Researcher: The target is a cold shock domain-containing protein from Gammaproteobacteria: MLTAVLLTSTTSAPADDEDEDEETAEYDSDDFEEGTVKWFNTKKGYGFITRDQGDDIFVHFRNIKGQGRRSLNDGQKVTYVVIEGDKGLQADHVSPLG

The starting binder is an antibody Fv: VH: QITLKESGPTLVKPTQTLTLTCTFSGFSLTSRGARLSWIRQPPGKALEWLALINSEDEKYNNPSLKSRLTVTKDTSKNQVVLTMTNMDPVDTATYYCARLAVLGPVKYWGQGTLVTVSS VL: DIQMTQSPSSLSTSVGDRVTITCRASQGSSAYFAWYQQKPGKAPKLLIYEAKILHSGVASRFSGSGSGTDFTFTISSLQPEDVATYFCQQRYGNPLTFGQGTKLEIK

Backbone model:
């Protein structure tokens, strides 16, 4: 007797976190600056931080500490490291101050 | 607090090899973006960059001296070692160990060690 | 390699005077431009980074400006403790390129 096994592939849908942070080494605490989020567009995934020293700096959601598609609130106090990005200086390892 | 200190011989003879050790604290060369550089200054003259090593063990030597320079690190001891071959009296200088900020300015300098090359 | 031309090579002026030192780079960016002070027998001290940002603890009489290839360092009112040699520095191409220095004296 031929037993027909209904082959149903039950794969979980890929997690929506496929663009999750890669684990990276931390910067030294001495390399961090403080600033205030000027604005962040959650839909576009980027914004600007006003540095305590005056100039604005670009931030992309992938450079915000955390998981998945991260965002910031306007006026939020943050810490970050200034790095060289493809189009100039940008903030990295951005996280809430406090 | 970040500190750096150079150690090694203060007098070498021409043709000898110089070995200098930088012992540092307050940061790790395993941290992202961490970079340490050797810089020298002949008496009364300009600063000259010698070598750089980063957290990924990438090494950069000043092209005018590159065949004479070797830089290595021991992250377990918080040390970086500079070796410079075939010393000459013109290599007499104060040698500094320095920690660079992520974008490249030198924020922390060791006190420096004067190395005299003389017969 | 990046060429750095710093001028003047020496300057003698009076307490209270405005001091201006210039640095011209063959290539560069303000993002990687810095100024240092060095007193005899001491390691250099960072004064200004990113061409215009004062390092922590640096007196407000010091300032920097410039972009591209031309950079200026200014002491608005020279003080006796400002007697030193001043260096520009850039990281573009090589990790570090220093100017030849400007020896500043009070007459």
């Amino acid at each position: 007797m031929l037993t027909a096994v209904l082959l149903t592939s039950t794969t979980s849908a890929p997690a929506d976190d496929e663009d999750e942070d890669e684990e990276t080494a931390e910067y030294d605490s001495d390399d961090f600056e403080e600033g205030t989020v000027k604005w962040f567009n959650t839909k576009k995934g980027y914004g600007f931080i006003t540095r305590d020293q005056g100039d604005d700096i670009f931030v992309h959601f992938r450079n915000i500490k955390g998981q998945g598609r991260r965002s910031l609130n306007d006026g939020q106090k943050v810490t970050y490291v200034v790095i060289e990005g493809d189009k100039g200086l940008q903030a990295d390892h951005v996280s809430p101050l406090g | 607090q970040i500190t750096l200190k150079e150690s090694g011989p203060t007098l070498v003879k021409p043709t000898q090899t110089l070995t200098l050790t930088c012992t540092f604290s307050g940061f790790s060369l395993t941290s992202r973006g961490a970079r340490l550089s050797w810089i020298r200054q002949p008496p009364g003259k300009a600063l000259e960059w010698l070598a750089l090593i980063n957290s990924e063990d990438e090494k950069y030597n000043n092209p005018s001296l590159k065949s004479r320079l070797t830089v290595t690190k021991d992250t377990s001891k918080n040390q970086v070692v500079l070796t410079m071959t075939n010393m000459d009296p013109v290599d007499t200088a104060t040698y500094y160990c320095a920690r660079l900020a992520v974008l490249g300015p030198v924020k922390y300098w060791g006190q420096g060690t004067l190395v005299t090359v003389s017969s | 390699d990046i060429q750095m031309t710093q001028s003047p090579s020496s300057l003698s002026t009076s307490v209270g005077d405005r001091v201006t030192i210039t640095c011209r780079a063959s290539q560069g960016s303000s993002a990687y431009f810095a100024w240092y002070q060095q007193k005899p027998g001491k390691a250099p001290k960072l004064l200004i980074y990113e061409a215009k940002i004062l390092h922590s603890g640096v007196a407000s009489r010091f300032s920097g400006s410039g972009s591209g290839t031309d950079f200026t360092f200014t002491i608005s009112s020279l003080q006796p403790e400002d007697v030193a040699t001043y260096f520009c520095q850039q990281r573009y191409g090589n990790p570090l390129t220093f100017g030849q220095g400007t020896k500043l004296e009070i007459k």

Where do they meet?

Modeller: The site combines an acidic stretch from E26 to D31, strands bearing hydrophobic V81, V82, I83 and L89 alongside E84 and D92, and a polar patch around R51, Q53 and D55. Binder residues carry HC or LC for heavy or light chain, numbered sequentially along each; unprefixed residues are the target's. All structures and binding effects here are computed predictions, not measurements.

Researcher: The first step combines HC S28R, HC S31V, HC R32A and LC K52A. What happens?

Modeller: HC S28 grazes D28, HC S31 hydrogen-bonds to it, and LC K52 pairs with D55. HC R32 lies along A25 to Y27 and salt-bridges D92. The modelled interaction gets much weaker, with no reliable pose. Losing two positive charges probably hurts against this acidic surface.

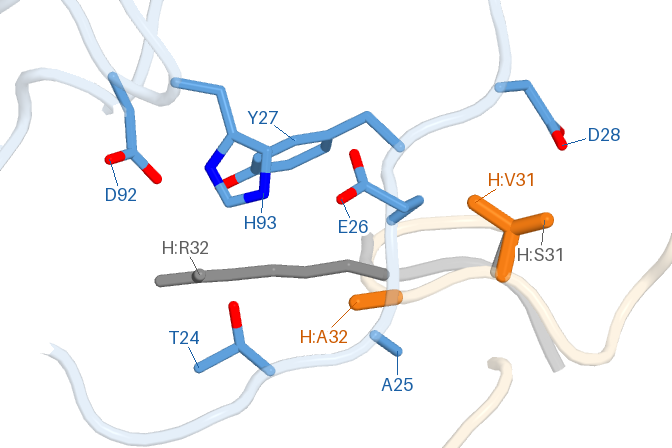
HC R32A and HC S31V on the earlier pose near target Y27, D28 and D92, with old side chains gray, new ones orange and target residues blue. These views use one predicted model apiece and draw its polar contacts as dashes; the text counts only contacts that most of the models share.

Researcher: And HC R99N with HC Y108D?

Modeller: HC R99 salt-bridges D28 and D31, while HC Y108 rests against D30 and hydrogen-bonds to it. The pair is predicted to diminish binding greatly. No dependable pose emerges, but removing a cation and adding a carboxylate beside three aspartates plausibly turns attraction into repulsion.

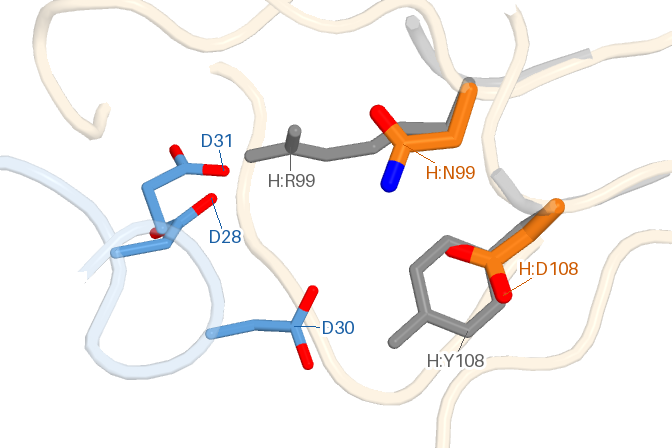
HC R99N and HC Y108D on the earlier pose, with target D28, D30 and D31.

Researcher: What about LC L54Y with LC R91N?

Modeller: LC L54 brushes Q53, and LC R91 salt-bridges E84. The modelled interaction gets stronger, making this the current lead. The tyrosine packs against Q53 and makes a backbone hydrogen bond to it. The pose shifts, and HC R32 gains a hydrogen bond to H93. These gains may outweigh the lost E84 bridge.

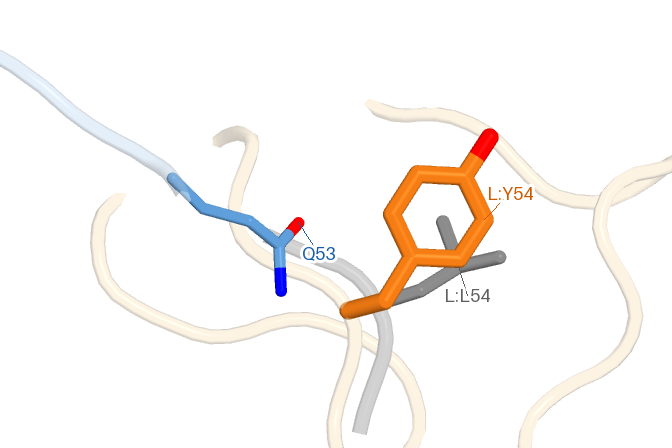
LC L54Y beside target Q53, with the old binder laid onto the new pose.

Researcher: Next come HC Y60M, HC L103E, HC G104W and LC I53S.

Modeller: HC L103 sits against V82, I83 and L89, and LC I53 against Q53 and G54; the others lack steady contacts. Predicted binding diminishes sharply, leaving no trustworthy pose. A charge on the hydrophobic patch is a likely cause, though the swaps cannot be separated.

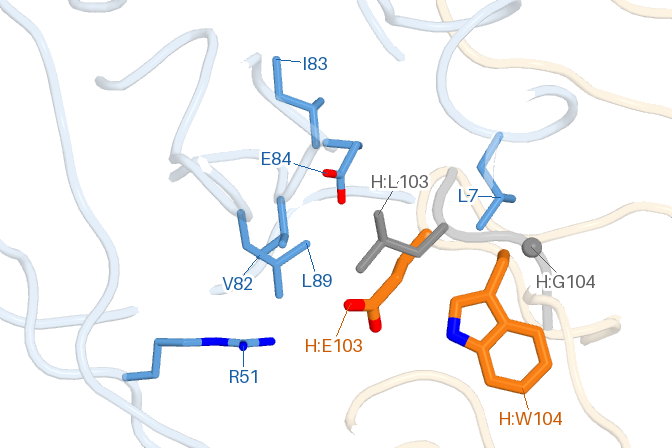
HC L103E and HC G104W on the earlier pose, near target V82, I83 and L89.

Researcher: How does HC V102L fare alone?

Modeller: This CDR-H3 valine touches Y27, D31, V81 and I83. The swap is predicted to boost binding and joins the current lead. Leucine keeps the first three contacts and adds no partner, so its longer side chain may simply fit better.

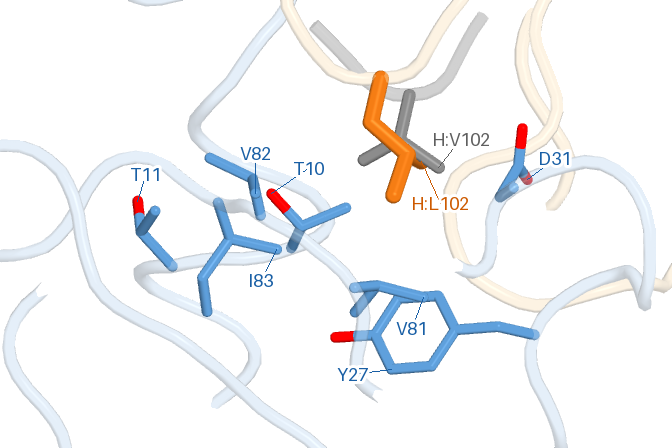
HC V102L among target Y27, D31, V81 and I83.

Researcher: What of HC G26N and LC P95H, together with the reversions LC Y54L and LC N91R?

Modeller: HC G26 skims D28, LC Y54 holds Q53, LC N91 grazes T3 and L6, and LC P95 has no steady partner. The modelled interaction gets stronger, and all four swaps carry forward. The pose shifts, giving up contacts with V5 to L7 and the tyrosine's hold on Q53. LC R91 regains its E84 bridge, and LC Y32 packs against E84, which may help. HC N26 and LC H95 add no contacts, so the credit is unclear.

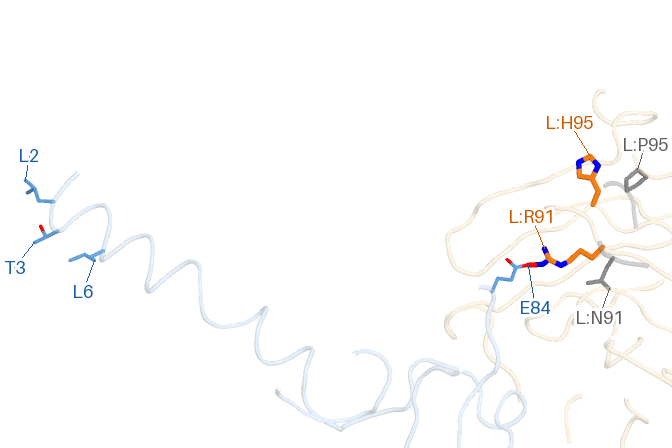
LC N91R and LC P95H, with target T3, L6 and E84.

Researcher: And LC Y32R with LC E50D?

Modeller: LC Y32 lies against E84 and hydrogen-bonds to it; LC E50 salt-bridges R51, close to E33. The modelled interaction gets far weaker. Arginine does pair with E84, but aspartate loses R51 and LC A31 loses L89. The shorter acid may lack the reach, and the new bridge may not replace the aromatic packing.

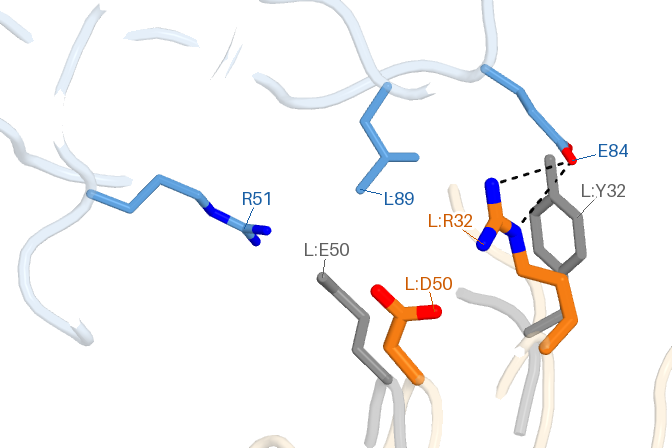
LC Y32R and LC E50D near target R51, E84 and L89.

Researcher: What does HC S28N with HC K107N do?

Modeller: HC S28 only brushes D28, whereas HC K107 grips D30 through a salt bridge and a hydrogen bond to its backbone. Predicted binding is about the same, so the current lead stays. HC N28 still skims D28, and HC N107 scarcely reaches D30. Other partners of D30 may suffice.

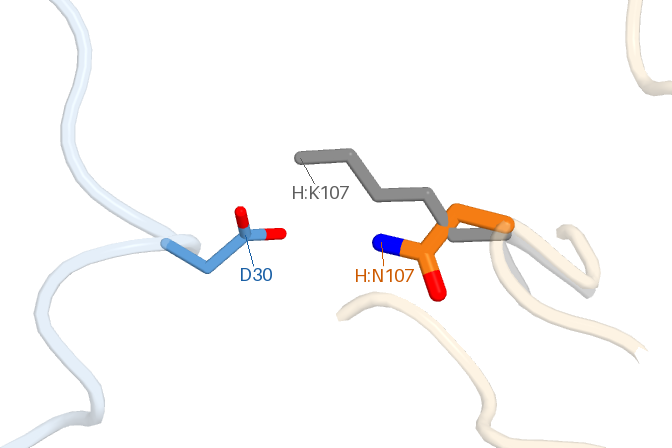
HC K107N beside target D30.

Researcher: Does the framework swap LC Y49R matter?

Modeller: The tyrosine just reaches E33. The modelled interaction hardly changes, and the swap is not kept. Arginine bridges to E33 but also approaches R51, so attraction and repulsion may cancel.

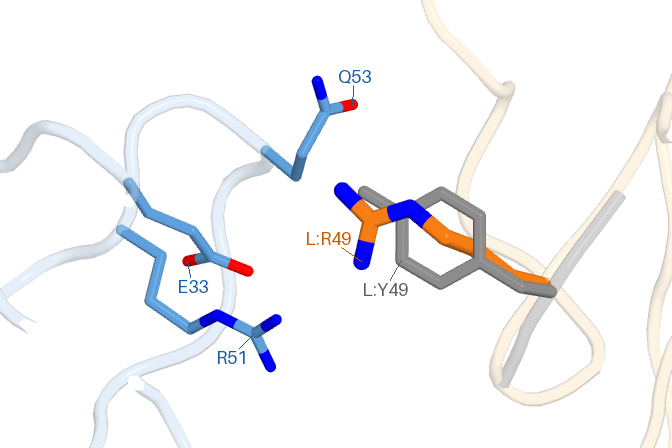
LC Y49R near target E33, R51 and Q53.

Researcher: What about HC L102Y?

Modeller: The leucine nestles against Y27, D31 and V81. Tyrosine is predicted to diminish binding. It touches I83 instead of those three, and HC L103 loses its own I83 contact. The rigid ring probably cannot settle where leucine does.

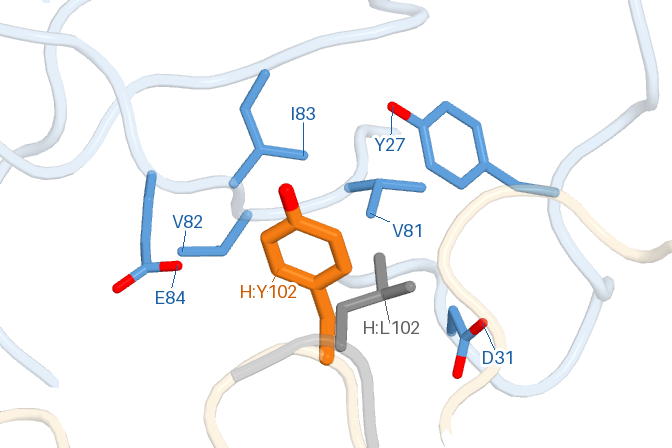
HC L102Y among target Y27, D31, V81 and I83.

Researcher: And LC A31V?

Modeller: This CDR-L1 alanine rests on L89. Predicted binding holds level, and alanine stays. Valine meets the same residue, suggesting that extra bulk finds little more to cover.

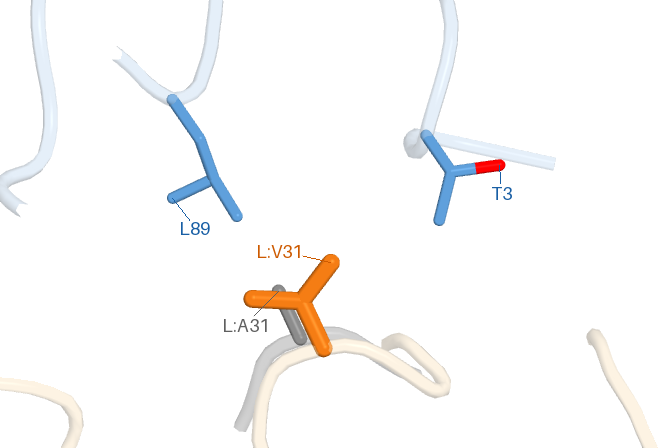
LC A31V with target T3 and L89.

Researcher: Then HC S28T?

Modeller: The serine, in CDR-H1, has only a glancing contact with D28. The modelled interaction is essentially unchanged, so serine remains. Threonine is just as peripheral, which probably explains it.

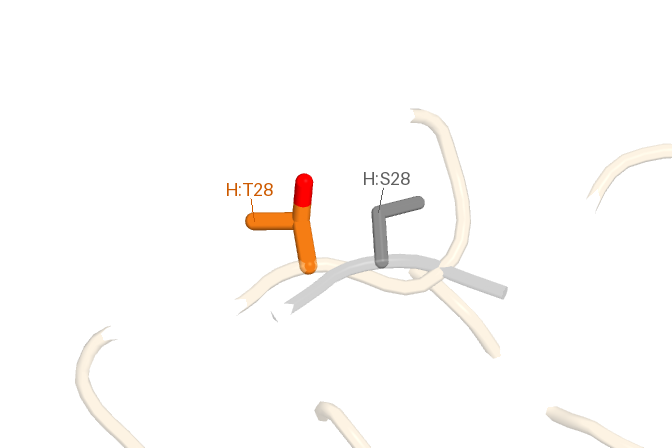
HC S28T, with no target residue close enough to draw.

Researcher: The next step pairs HC N26G with LC H95P.

Modeller: HC N26 grazes D28, and LC H95 has no lasting target contact. Reverting both is predicted to diminish binding greatly. Glycine still grazes D28 and proline gains no partner, so the contacts do not explain this.

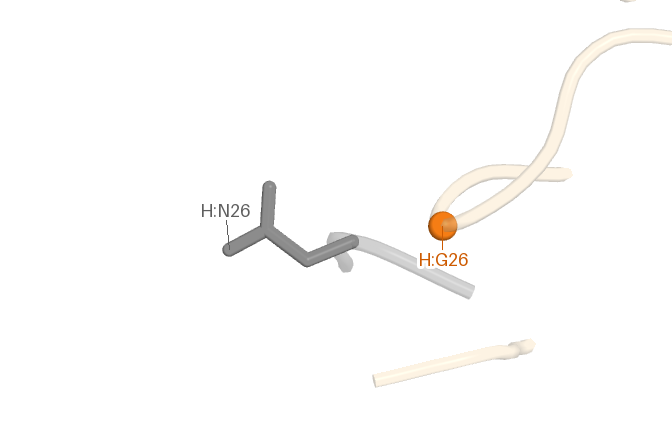
HC N26G, with no target residue within drawing range.

Researcher: What if HC N26G comes with HC S31T instead?

Modeller: HC N26 skims D28, and HC S31 now packs against it. Predicted binding stays about level, and neither swap is kept. Glycine still skims D28, while threonine leans on Y27. Unless threonine masks a loss, this points to LC H95P in the previous step, perhaps acting through the shape of CDR-L3.

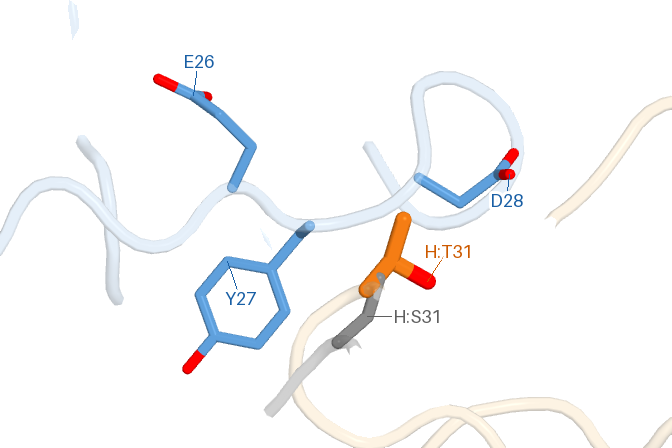
HC S31T near target E26, Y27 and D28.

Researcher: How about HC V106I with LC A31I?

Modeller: HC V106 has no steady partner, and LC A31 touches L89. The modelled interaction is much the same, leaving the current lead in place. Neither isoleucine finds a new partner, so the added bulk seems to go unused.

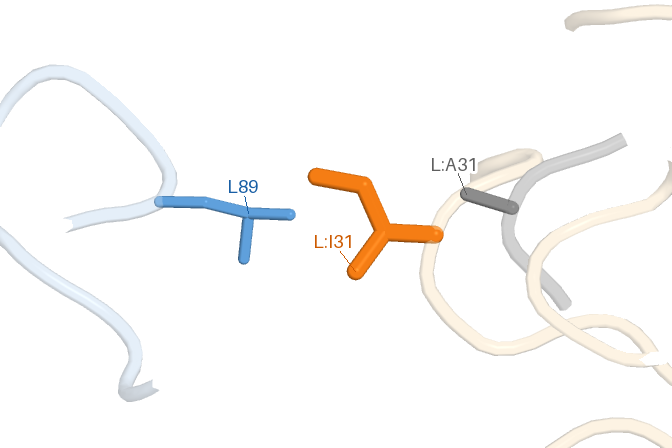
LC A31I beside target L89.

Researcher: And HC L102F with LC E50L?

Modeller: HC L102 contacts Y27, D31 and V81, while LC E50 pairs with R51 near E33. The modelled interaction gets much weaker, with no credible pose. An ill-fitting ring and a lost R51 bridge would both agree with earlier steps, but either could dominate.

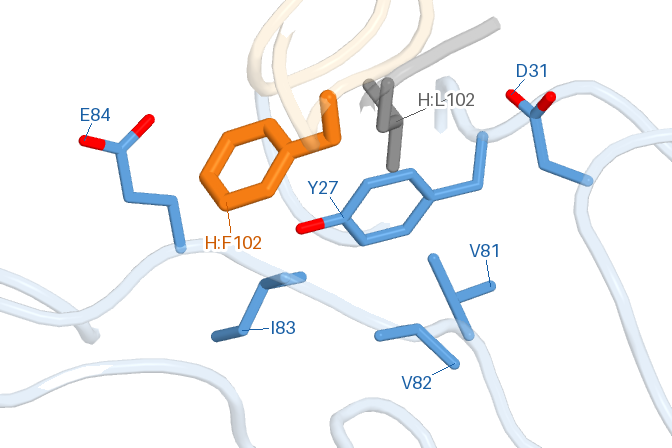
HC L102F with target Y27, D31, V81 and I83.

Researcher: What follows from HC K107N with HC Y108I?

Modeller: Both old residues hold D30, lysine by charge and a hydrogen bond, tyrosine by packing and another hydrogen bond. The pair is predicted to diminish binding. Neither replacement keeps a steady contact, although HC R99 gains a bridge to D28. Since HC K107N is tolerated in an earlier pairing, the cost probably comes from losing the tyrosine, or both grips together.

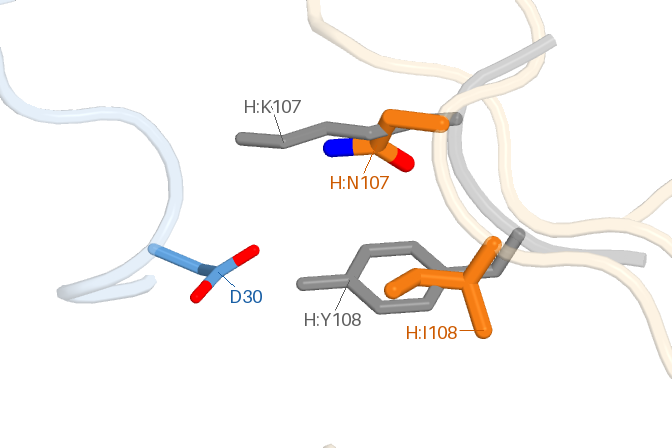
HC K107N and HC Y108I beside target D30.

Researcher: Which design ranks best overall?

Modeller: The current lead, which differs from the start by HC G26N, HC V102L and LC P95H and has a far stronger modelled interaction: VH: QITLKESGPTLVKPTQTLTLTCTFSNFSLTSRGARLSWIRQPPGKALEWLALINSEDEKYNNPSLKSRLTVTKDTSKNQVVLTMTNMDPVDTATYYCARLALLGPVKYWGQGTLVTVSS VL: DIQMTQSPSSLSTSVGDRVTITCRASQGSSAYFAWYQQKPGKAPKLLIYEAKILHSGVASRFSGSGSGTDFTFTISSLQPEDVATYFCQQRYGNHLTFGQGTKLEIK

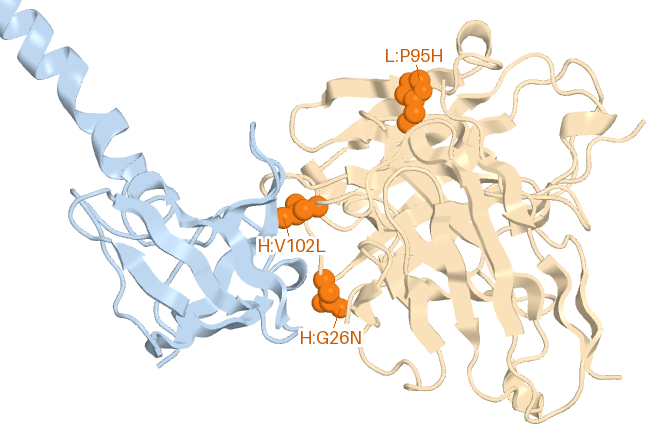
The whole final complex, with the target pale blue, the binder pale orange and side chains that differ from the start as orange spheres.

Researcher: What does this target want from a binder?

Modeller: The predictions favor an aliphatic centre surrounded by complementary charges. HC L102 covers Y27, D31 and V81, where leucine outranks both valine and tyrosine, and HC L103 covers V82, I83 and L89. Around them, HC R32 meets D92, HC R99 meets D30 and D31, LC R91 meets E84, LC K52 meets D55, and LC E50 answers R51. HC Y108 and LC Y32 add packing and hydrogen bonds at D30 and E84 respectively. Histidine also appears preferable to proline at LC 95, despite lacking a steady contact.

They disfavor rings at HC 102, acids at HC 103 or HC 108, stripping the HC arginines, replacing LC E50, and removing HC K107 and HC Y108 together, though most of that evidence comes from combined swaps. Small polar substitutions at HC 28 and extra bulk at LC 31 offer little predicted gain.